Biochemist: This site on a VRR-NUC domain protein mixes greasy helical surface with charged side chains and exposed backbone. How does an antibody Fv cover the hydrophobic parts while satisfying the polar groups beside them?

The target is: MIKQRNKKGLLEYYLADQPKATSKQKSRLEKYEQKDLNFHCKHQFPEHYDSCFHIVNESGKSGSAQYGAELNARGRKPGVPDWFVMVPIGKYHGLIVELKREYKKDGRPTPAEIIFMQRQESLGYKCIIAYGFRAALIAINDYLTDNID

The starting Fv is: VH: DVQLQESGPSLVKPSQTLSLTCSVTGDPRFILYWSWIRKFPGNRLEYMGYVDIFDDTYYNPSLKSRISITRDTSKNQYYLDLNSVTTEDTATYYCANGIHKYWGQGTLVTVSA VL: DIVLTQSPATLSVTPGNSVSLSCRASQSVENKLHWYQQKSHESPRLLIKFASRLLSGIPSRFSGSGSGTDFTLSINSVETEDFGMYFCQQRYINPVTFGGGTKLEIK

In silico complex, binder last:
């Protein structure tokens, strides 16, 4: 597991065996990573599981502009990461995880996601970009055991 | 609270495989991976590698052709296999959790003809 | 591999005096440098994580400082139970590596 700060100052977790940017090998879709992360959080962190949750921020599957406008009217915001751990540890109020596909070449955080995470770190939250559910689970465990720098 | 305990032979002949077991008792929650570390005569510590809950492994390049770390989740046991040992593999062997906070008591393994 | 060089190799001290132990890394490990105590016939005990964070249950006479390549473990007013081996460890880049140790002994 590689744990490094990126050029934007945000901590990233990813598996060491990353394919080259030109590789045609694809990692599985993010929704499968979300399902596996949820399963493992339930089994590894049972006393904290009810404070770990996914935020559904997609509107595109409905396809309706009216439905999208309704979500925005109800407070949906661009760039909100999809996994929250509402457990304060040390100086941090909680952990925010941007879960991506396992291969960094298959998707990076959007500028809106980066801006959101930088803002939350300035407010006392810890933010981590995790490439794949294994990376995310290790990041959550590092956070919950007070092993984040 | 977690307790780790190493078990296995105290004497192994050169060219044989050294096989050790780490047994974990207590509450192993928040332990996602398990490491093996050894201490040579003269107080030199060497990190050997780990296995995690996904059966993913990392091995120290100094050992990667000889080492295998595996687990049995139903028994809460973690295993070290070190092939083709020499007298230079004589050391006290420890199992530890991935952040090296919980350590076993250690087991001395002597490699001698 | 990141080489950690500890100095001195042996440090003789009278109980009540203060000491500092040095660990130098061959390249930056940021703050991912940890300190262990190992007494005779015991397992290593984690004292300090991330250069300066004291673990719960460790006496406040222990403290750590440094970042990058130069790190110090300090023991204010050494007690008789503090004698033993001290190791630094980096967990920044695999493989994890340890320093050669400093033996703290009674003068």
């Amino acid at each position: 597991m590689i744990k490094q700060r990126n050029k934007k100052g945000l901590l990233e977790y990813y598996l060491a065996d990353q394919p080259k940017a030109t590789s045609k090998q694809k990692s599985r879709l993010e929704k499968y990573e979300q399902k596996d992360l949820n399963f493992h959080c339930k089994h590894q962190f049972p006393e904290h599981y009810d404070s770990c949750f996914h935020i559904v921020n997609e509107s595109g599957k409905s396809g309706s502009a009216q439905y999208g406008a309704e979500l925005n009217a109800r407070g949906r915001k661009p760039g909100v990461p999809d996994w929250f751990v509402m457990v304060p540890i040390g100086k941090y109020h909680g952990l925010i995880v941007e879960l991506k596909r396992e291969y960094k070449k298959d998707g990076r955080p959007t500028p809106a996601e980066i801006i959101f995470m930088q803002r939350q770190e300035s407010l006392g939250y810890k933010c981590i970009i995790a490439y794949g559910f294994r990376a995310a689970l290790i990041a959550i465990n590092d956070y919950l055991t007070d092993n984040i720098d | 609270d977690v307790q780790l305990q190493e078990s296995g032979p105290s004497l192994v002949k050169p060219s044989q495989t050294l096989s050790l077991t780490c047994s974990v008792t207590g509450d192993p929650r928040f332990i996602l991976y398990w490491s093996w570390i050894r201490k040579f005569p003269g107080n030199r510590l060497e990190y050997m590698g780990y296995v995690d809950i996904f059966d993913d492994t990392y091995y120290n390049p100094s050992l990667k052709s000889r080492i295998s770390i595996t687990r049995d989740t139903s028994k809460n046991q973690y295993y070290l296999d070190l092939n083709s040992v020499t007298t230079e593999d004589t050391a006290t062997y420890y199992c530890a959790n991935g952040i090296h906070k919980y350590w076993g008591q250690g087991t001395l393994v002597t490699v001698s003809a | 591999d990141i080489v950690l060089t500890q100095s001195p190799a042996t440090l003789s001290v009278t109980p009540g005096n203060s000491v500092s132990l040095s660990c130098r890394a061959s390249q930056s490990v940021e703050n991912k440098l940890h300190w262990y105590q190992q007494k005779s016939h015991e397992s290593p005990r984690l004292l300090i994580k991330f250069a300066s964070r004291l673990l719960s249950g460790i006496p406040s006479r222990f403290s750590g400082s440094g970042s990058g390549t130069d790190f110090t473990l300090s023991i204010n007013s050494v007690e008789t139970e503090d004698f033993g081996m001290y190791f630094c460890q980096q967990r920044y880049i695999n493989p994890v590596t340890f320093g050669g140790g400093t033996k703290l002994e009674i003068k």

Structural biologist: Nothing here is measured in a lab; structures and outcomes alike are computed predictions. Numbering runs sequentially along each chain, H: and L: mark the heavy and light chains, and unprefixed residues belong to the target. Initially, the heavy chain lies across the helices carrying Gln44 and Leu137, while the light chain meets the tail from Asp146 to Asp149.

Biochemist: How does the H:I99S variant stack up against the starting design on binding?

Structural biologist: Ahead of it in the prediction, so it becomes the current lead. In CDR-H3, H:Ile99 rests against Asn147, whereas serine only grazes it. Less contact does not explain a gain, though a polar side chain may suit that amide neighbour better.

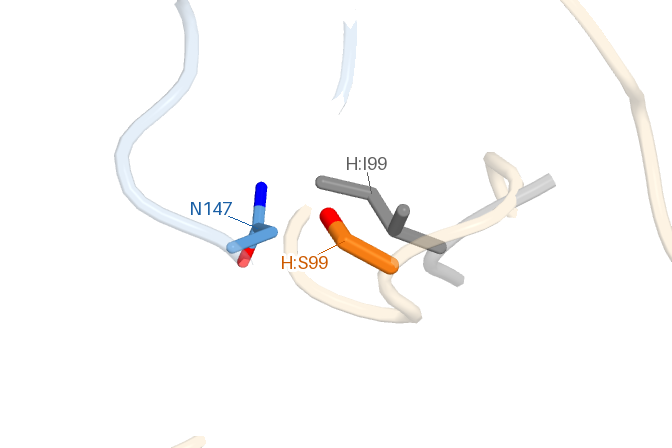
H:I99S beside Asn147, with the old side chain gray, the new one orange and target residues blue. These views use one predicted model apiece and draw its polar contacts as dashes; a bond that most other predictions lack is treated as absent in the text.

Biochemist: If L:K32N were the only difference from the current lead, would binding remain the same?

Structural biologist: No, it is predicted to increase, and the replacement is kept. The CDR-L1 lysine only brushes Asp149, and asparagine has no lasting contact. The benefit may be indirect: H:Tyr33 now meets Ile138, L:Glu30 forms a salt bridge with Arg5, and L:Arg91 hydrogen-bonds to Asn147.

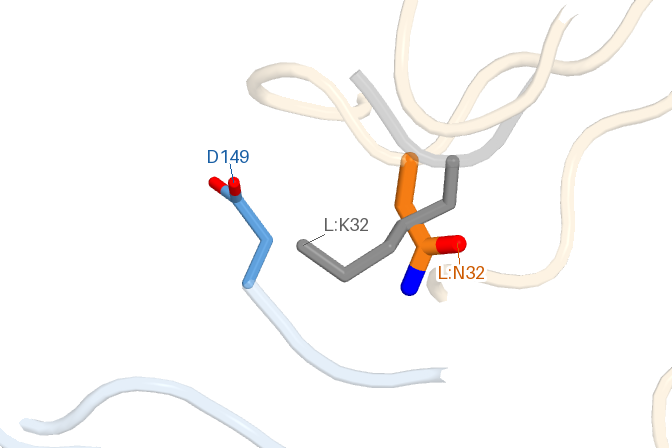
L:K32N with the target's Asp149.

Biochemist: How would you describe the impact of H:Y33W on binding?

Structural biologist: Negligible, by the prediction, so tyrosine stays. In CDR-H1 it hydrogen-bonds to Lys3 and lies against Ile138. Tryptophan lacks the hydroxyl and only skims Lys3 and Asp142, and the L:Arg91 bond to Asn147 also disappears. Those interactions seem to be dispensable.

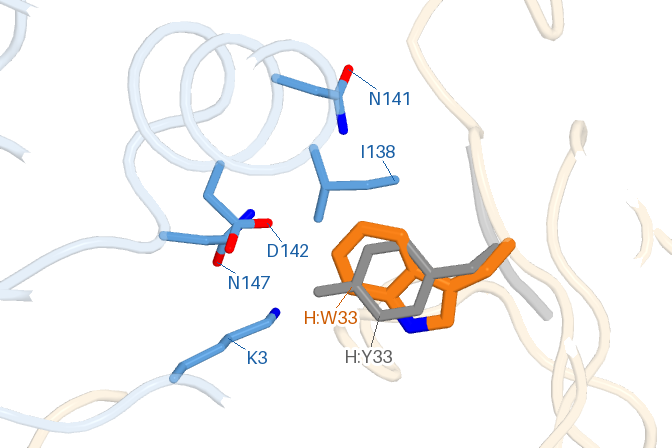
H:Y33W with Lys3, Ile138, Asn141, Asp142 and Asn147.

Biochemist: Is L:R53I likely to make the binder stickier toward the target?

Structural biologist: No, it is predicted to be far less sticky, and is dropped. This CDR-L2 arginine forms a salt bridge with Asp146 and a hydrogen bond to the Ile148 backbone. Isoleucine can do neither and loses contact, which suggests that the acidic tail needs a long, positively charged donor here.

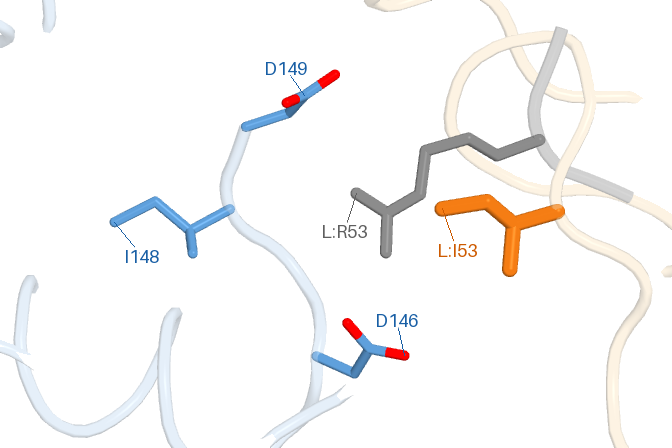
L:R53I with Asp146, Ile148 and Asp149.

Biochemist: Where does the H:S99R variant stand against the current lead?

Structural biologist: Roughly level in predicted binding, so serine remains. Arginine keeps the Asn147 contact that serine now makes and adds a salt bridge to Asp142, while L:Arg53 gains a bond to the Asp146 backbone. However, the H:Tyr33 bond to Lys3 and the L:Arg91 bond to Asn147 vanish, so gains and losses may cancel. The position evidently has room for a large polar residue.

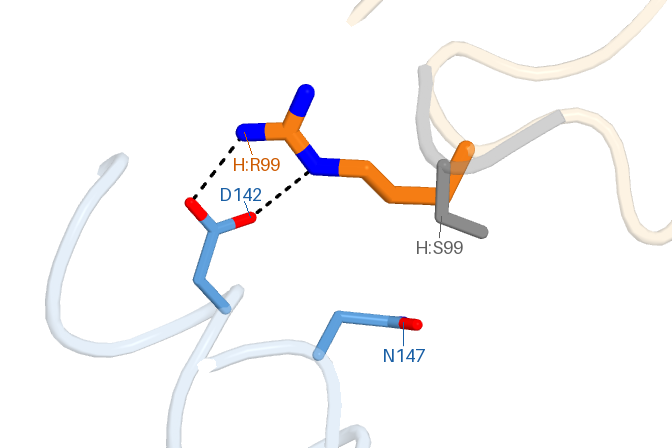
H:S99R with Asp142 and Asn147.

Biochemist: With H:F30G as the only difference, would binding remain the same?

Structural biologist: Yes, it is expected to, and the lead is unchanged. The CDR-H1 phenylalanine nestles against Phe45, His48, Leu144 and Thr145. Glycine gives all that up but preserves the backbone hydrogen bond to Asn141. The ring apparently contributes less than its packing suggests.

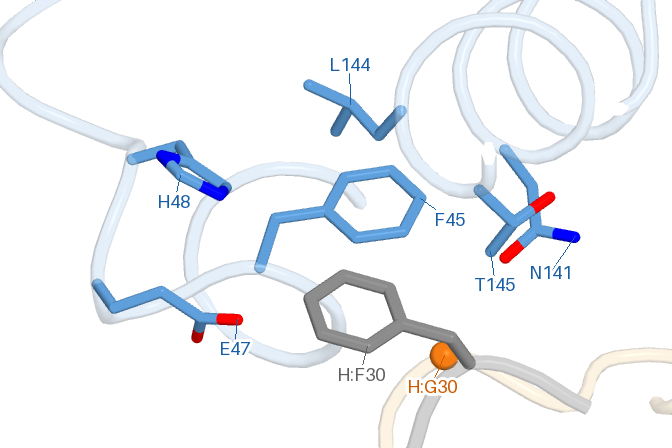
H:F30G with Phe45, Glu47, His48, Asn141, Leu144 and Thr145.

Biochemist: What impact does L:N94E/L:P95N have on binding?

Structural biologist: Positive, in the prediction, and both replacements join the current lead. In CDR-L3, L:Asn94 hardly reaches Met1, whereas the longer glutamate hydrogen-bonds to its backbone and lies against Met1 and Ile2. Neither residue at L:95 holds a target contact, but removing proline could free the loop. Since they arrive together, neither can claim the credit.

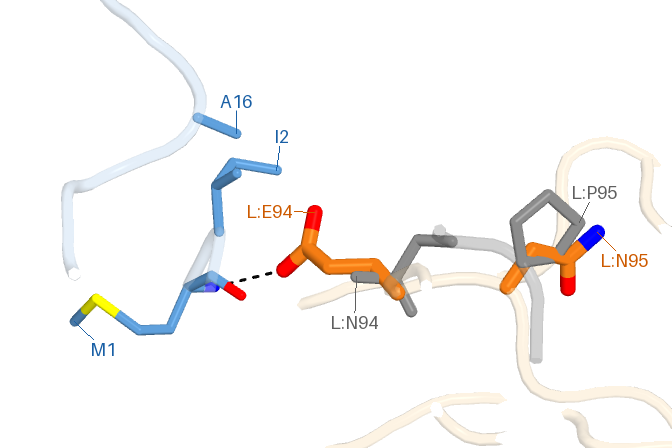
L:N94E/L:P95N with Met1, Ile2 and Ala16.

Biochemist: Is H:L32V/H:Y33W likely to make the binder stickier?

Structural biologist: No, predicted binding is about unchanged, and the pair is left out. H:Leu32 in CDR-H1 contacts Leu137, Ile138 and Asn141; valine trades Leu137 for Gln44. Tryptophan leans on Lys3, giving up tyrosine's hydrogen bond and Ile138 contact. Meanwhile, H:Ile53 moves from Gln44 to Leu137, and the H:Arg29 backbone bonds to Gln44. The neighbours seem to redistribute coverage of the helices.

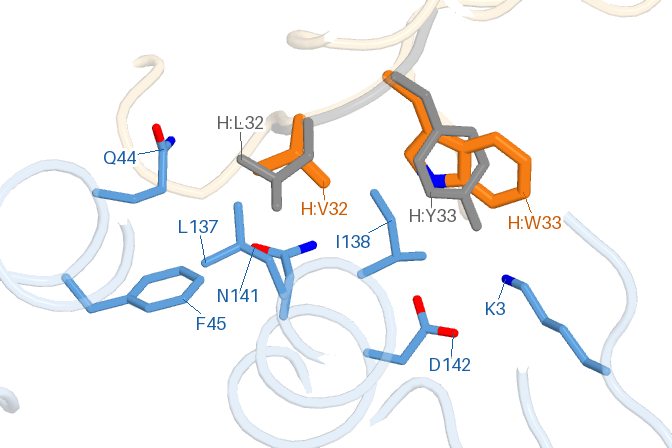
H:L32V/H:Y33W with Lys3, Gln44, Phe45, Leu137, Ile138, Asn141 and Asp142.

Biochemist: How does the H:D52E variant compare with the current lead?

Structural biologist: It falls behind in predicted binding, so aspartate stays. That CDR-H2 residue has no persistent target contact, and glutamate just reaches Ile138. The contacts explain little, although bringing a carboxylate toward a hydrophobic side chain could be costly.

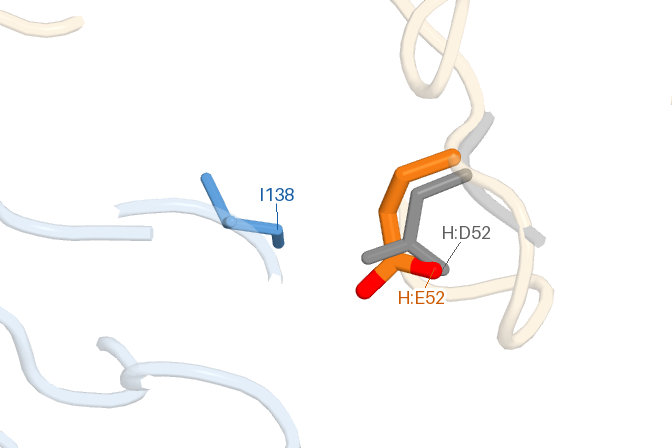
H:D52E with the target's Ile138.

Biochemist: If H:L32N/L:K49L were the only change, would binding stay the same?

Structural biologist: No, it is predicted to fall sharply, and the pair is discarded. Asparagine abandons leucine's packing with Leu137 and Ile138 and only grazes Asn141. The framework residue L:Lys49 binds Asp146 through a salt bridge and a hydrogen bond to its backbone, whereas leucine merely brushes Asp149. The Fv shifts, losing its links from H:Tyr33 to Lys3, H:Ile53 to Gln44 and L:Glu30 to Arg5. Either replacement, or both, could be responsible.

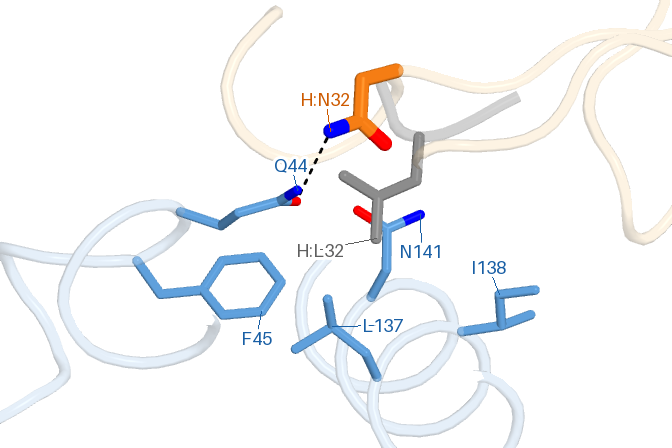
H:L32N with Gln44, Phe45, Leu137, Ile138 and Asn141.

Biochemist: How would you describe the effect of H:I53V on binding?

Structural biologist: Most likely negligible, as modelled, so isoleucine is retained. It sits against Gln44 from CDR-H2, and valine, one carbon shorter, only just reaches. Close packing there appears to matter little.

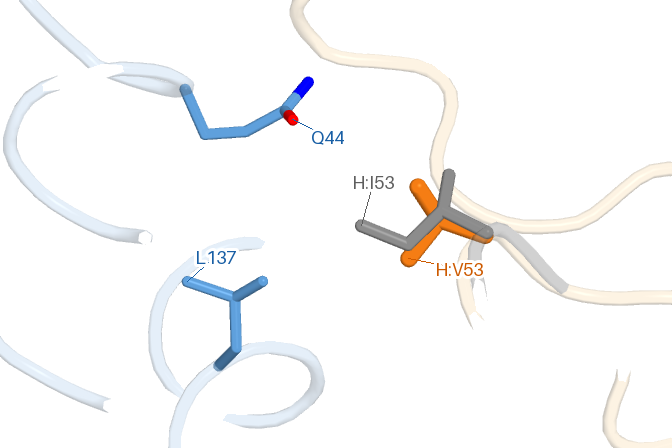
H:I53V with Gln44 and Leu137.

Biochemist: Should H:P28S/H:Y58D make the binder stickier?

Structural biologist: No, the prediction is less sticky, and neither is kept. These CDR-H1 and CDR-H2 positions have no stable target contact before or after. Yet H:Phe30 loses His48, and L:Glu94 loses both its hydrogen bond and its packing with Met1. Losing a rigid proline or an aromatic ring may unsettle nearby loops, but the two effects cannot be separated.

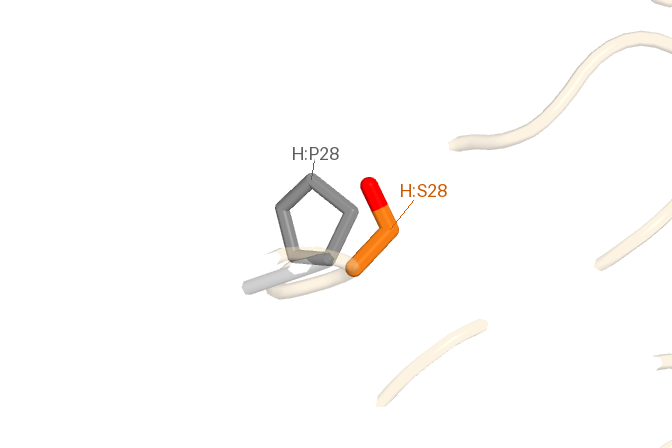
H:P28S, with no target residue close enough to be drawn.

Biochemist: How does the H:F30G/L:E94K variant stack up against the current lead?

Structural biologist: Behind it in predicted binding, so the lead stands. Glycine again keeps only the backbone bond to Asn141. Lysine touches Ile2 but loses glutamate's hold on Met1. New contacts, from H:Arg29 to Pro46 and from L:Ile93 to Gln4 and the Lys3 backbone, do not compensate. Because H:F30G alone is neutral in an earlier lead, suspicion falls on the charge reversal beside the positively charged N-terminus, though it is not tested alone.

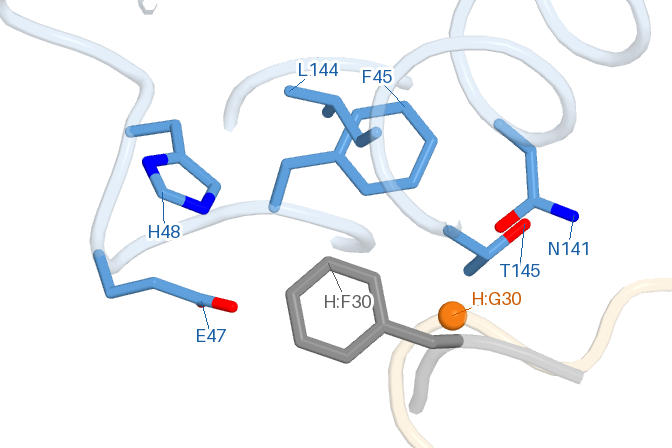
H:F30G, one replacement of the pair, with Phe45, Glu47, His48, Asn141, Leu144 and Thr145.

Biochemist: If H:Y33W were the only difference from the lead as it now stands, would binding remain the same?

Structural biologist: Yes, the prediction is about the same, and tyrosine stays. Tryptophan lies against Lys3 in place of tyrosine's hydrogen bond to it and contact with Ile138. Either aromatic residue seems acceptable, with the altered CDR-L3 as without it.

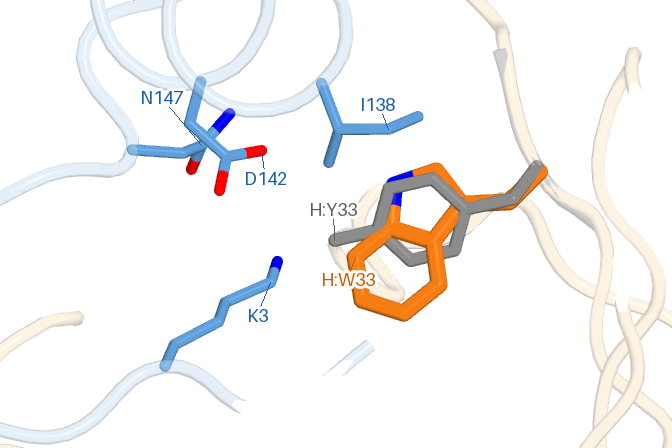
H:Y33W with Lys3, Ile138, Asp142 and Asn147.

Biochemist: What is the impact of L:F50V/L:Y92T on binding?

Structural biologist: Strongly negative in the prediction, so both are rejected. L:Phe50 in CDR-L2 spreads across Asn147, Ile148 and Asp149, while L:Tyr92 in CDR-L3 hydrogen-bonds to Gln4 through backbone and side chain. The variant yields no trustworthy bound arrangement, so its contacts are unknown. Shortening both aromatic residues may loosen the grip on both ends of the target chain, but their shares are unresolved.

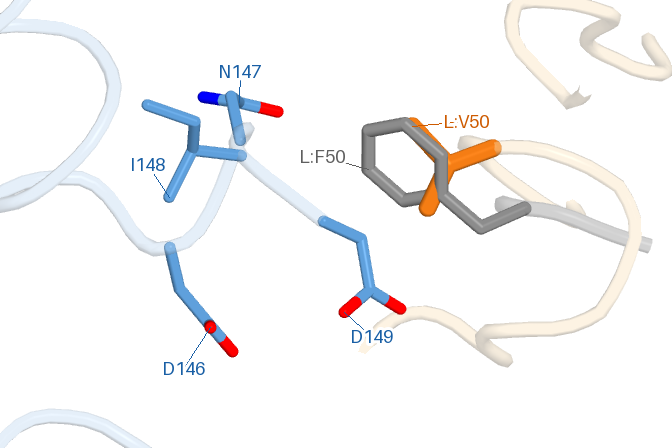
L:F50V with Asp146, Asn147, Ile148 and Asp149.

Biochemist: Is H:F30S likely to make the binder stickier?

Structural biologist: No, it is expected to be about as sticky, and the lead keeps phenylalanine. Like glycine, serine sheds the ring's packing and retains the backbone bond to Asn141. Even the accompanying loss of the H:Arg29 salt bridge to Glu47 is tolerated, suggesting that this edge of the interface is forgiving.

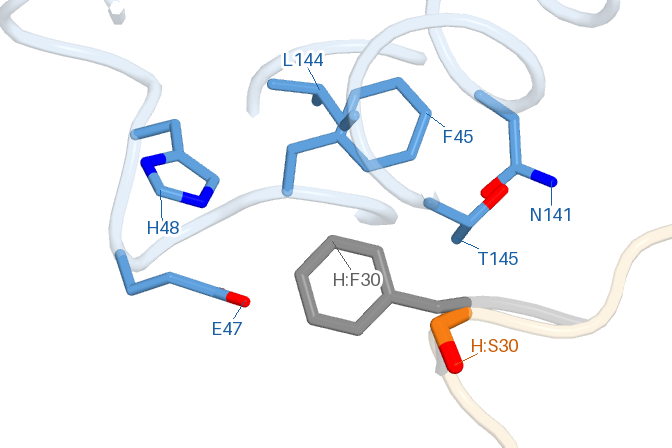
H:F30S with Phe45, Glu47, His48, Asn141, Leu144 and Thr145.

Biochemist: Where does the H:F54S variant stand against the current lead?

Structural biologist: Far behind in predicted binding, and it is dropped. From CDR-H2, phenylalanine settles against His40, Phe133, Arg134 and Leu137. With serine, the Fv cannot be placed reliably on the target. A small polar group presumably cannot cover the surface offered by those rings, the leucine and the arginine's aliphatic stem.

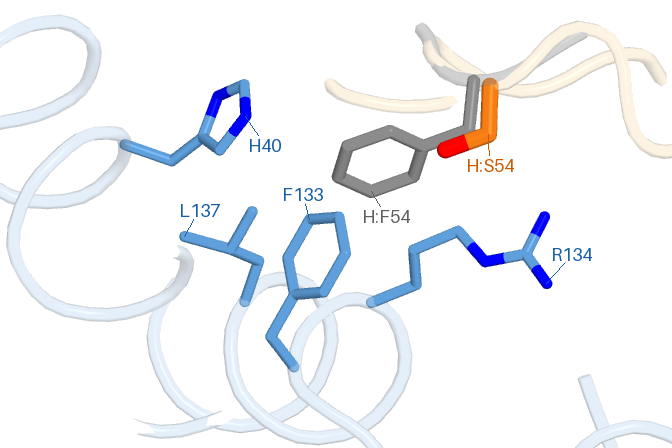
H:F54S with His40, Phe133, Arg134 and Leu137.

Biochemist: Which design comes out best overall?

Structural biologist: The one carrying H:I99S/L:K32N/L:N94E/L:P95N. It is predicted to bind far better than the start, with a confidently modelled interface.

Its sequence is: VH: DVQLQESGPSLVKPSQTLSLTCSVTGDPRFILYWSWIRKFPGNRLEYMGYVDIFDDTYYNPSLKSRISITRDTSKNQYYLDLNSVTTEDTATYYCANGSHKYWGQGTLVTVSA VL: DIVLTQSPATLSVTPGNSVSLSCRASQSVENNLHWYQQKSHESPRLLIKFASRLLSGIPSRFSGSGSGTDFTLSINSVETEDFGMYFCQQRYIENVTFGGGTKLEIK

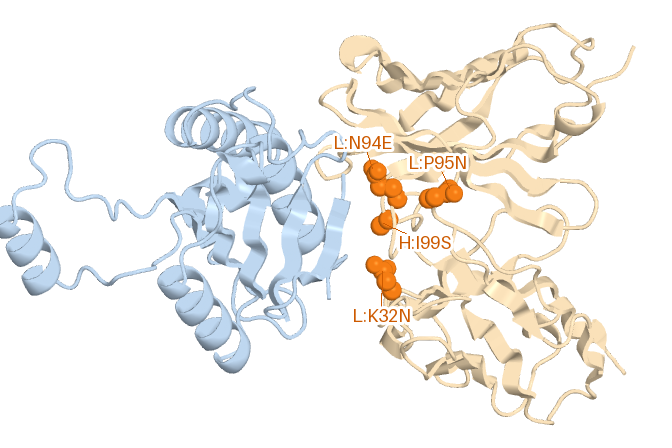
The whole final complex, with the target pale blue, the binder pale orange and side chains that differ from the start as orange spheres.

Biochemist: So what does this target want from a binder?

Structural biologist: The predictions favor an aromatic ring at H:54 against the Phe133 and Leu137 patch, and arginine at L:53 facing Asp146 and the Ile148 backbone. Single replacements support both. Paired replacements argue, less directly, for a hydrophobic residue at H:32, lysine at L:49 beside Asp146, and aromatic residues at L:50 and L:92 against the tail and Gln4.

They also favor glutamate at L:94 near Met1, together with asparagine at L:95, plus asparagine over lysine at L:32 and a polar residue over isoleucine at H:99. There is latitude at H:30, whose backbone bond to Asn141 survives each replacement, for tryptophan at H:33, and for valine at H:53.

The changes to avoid, on these predictions, are shrinking the H:54 ring, swapping the positive charges facing Asp146 for hydrophobic groups, lengthening H:Asp52, and probably putting a positive charge at L:94. Even H:Pro28 and H:Tyr58, which stay off the target, are better not replaced together.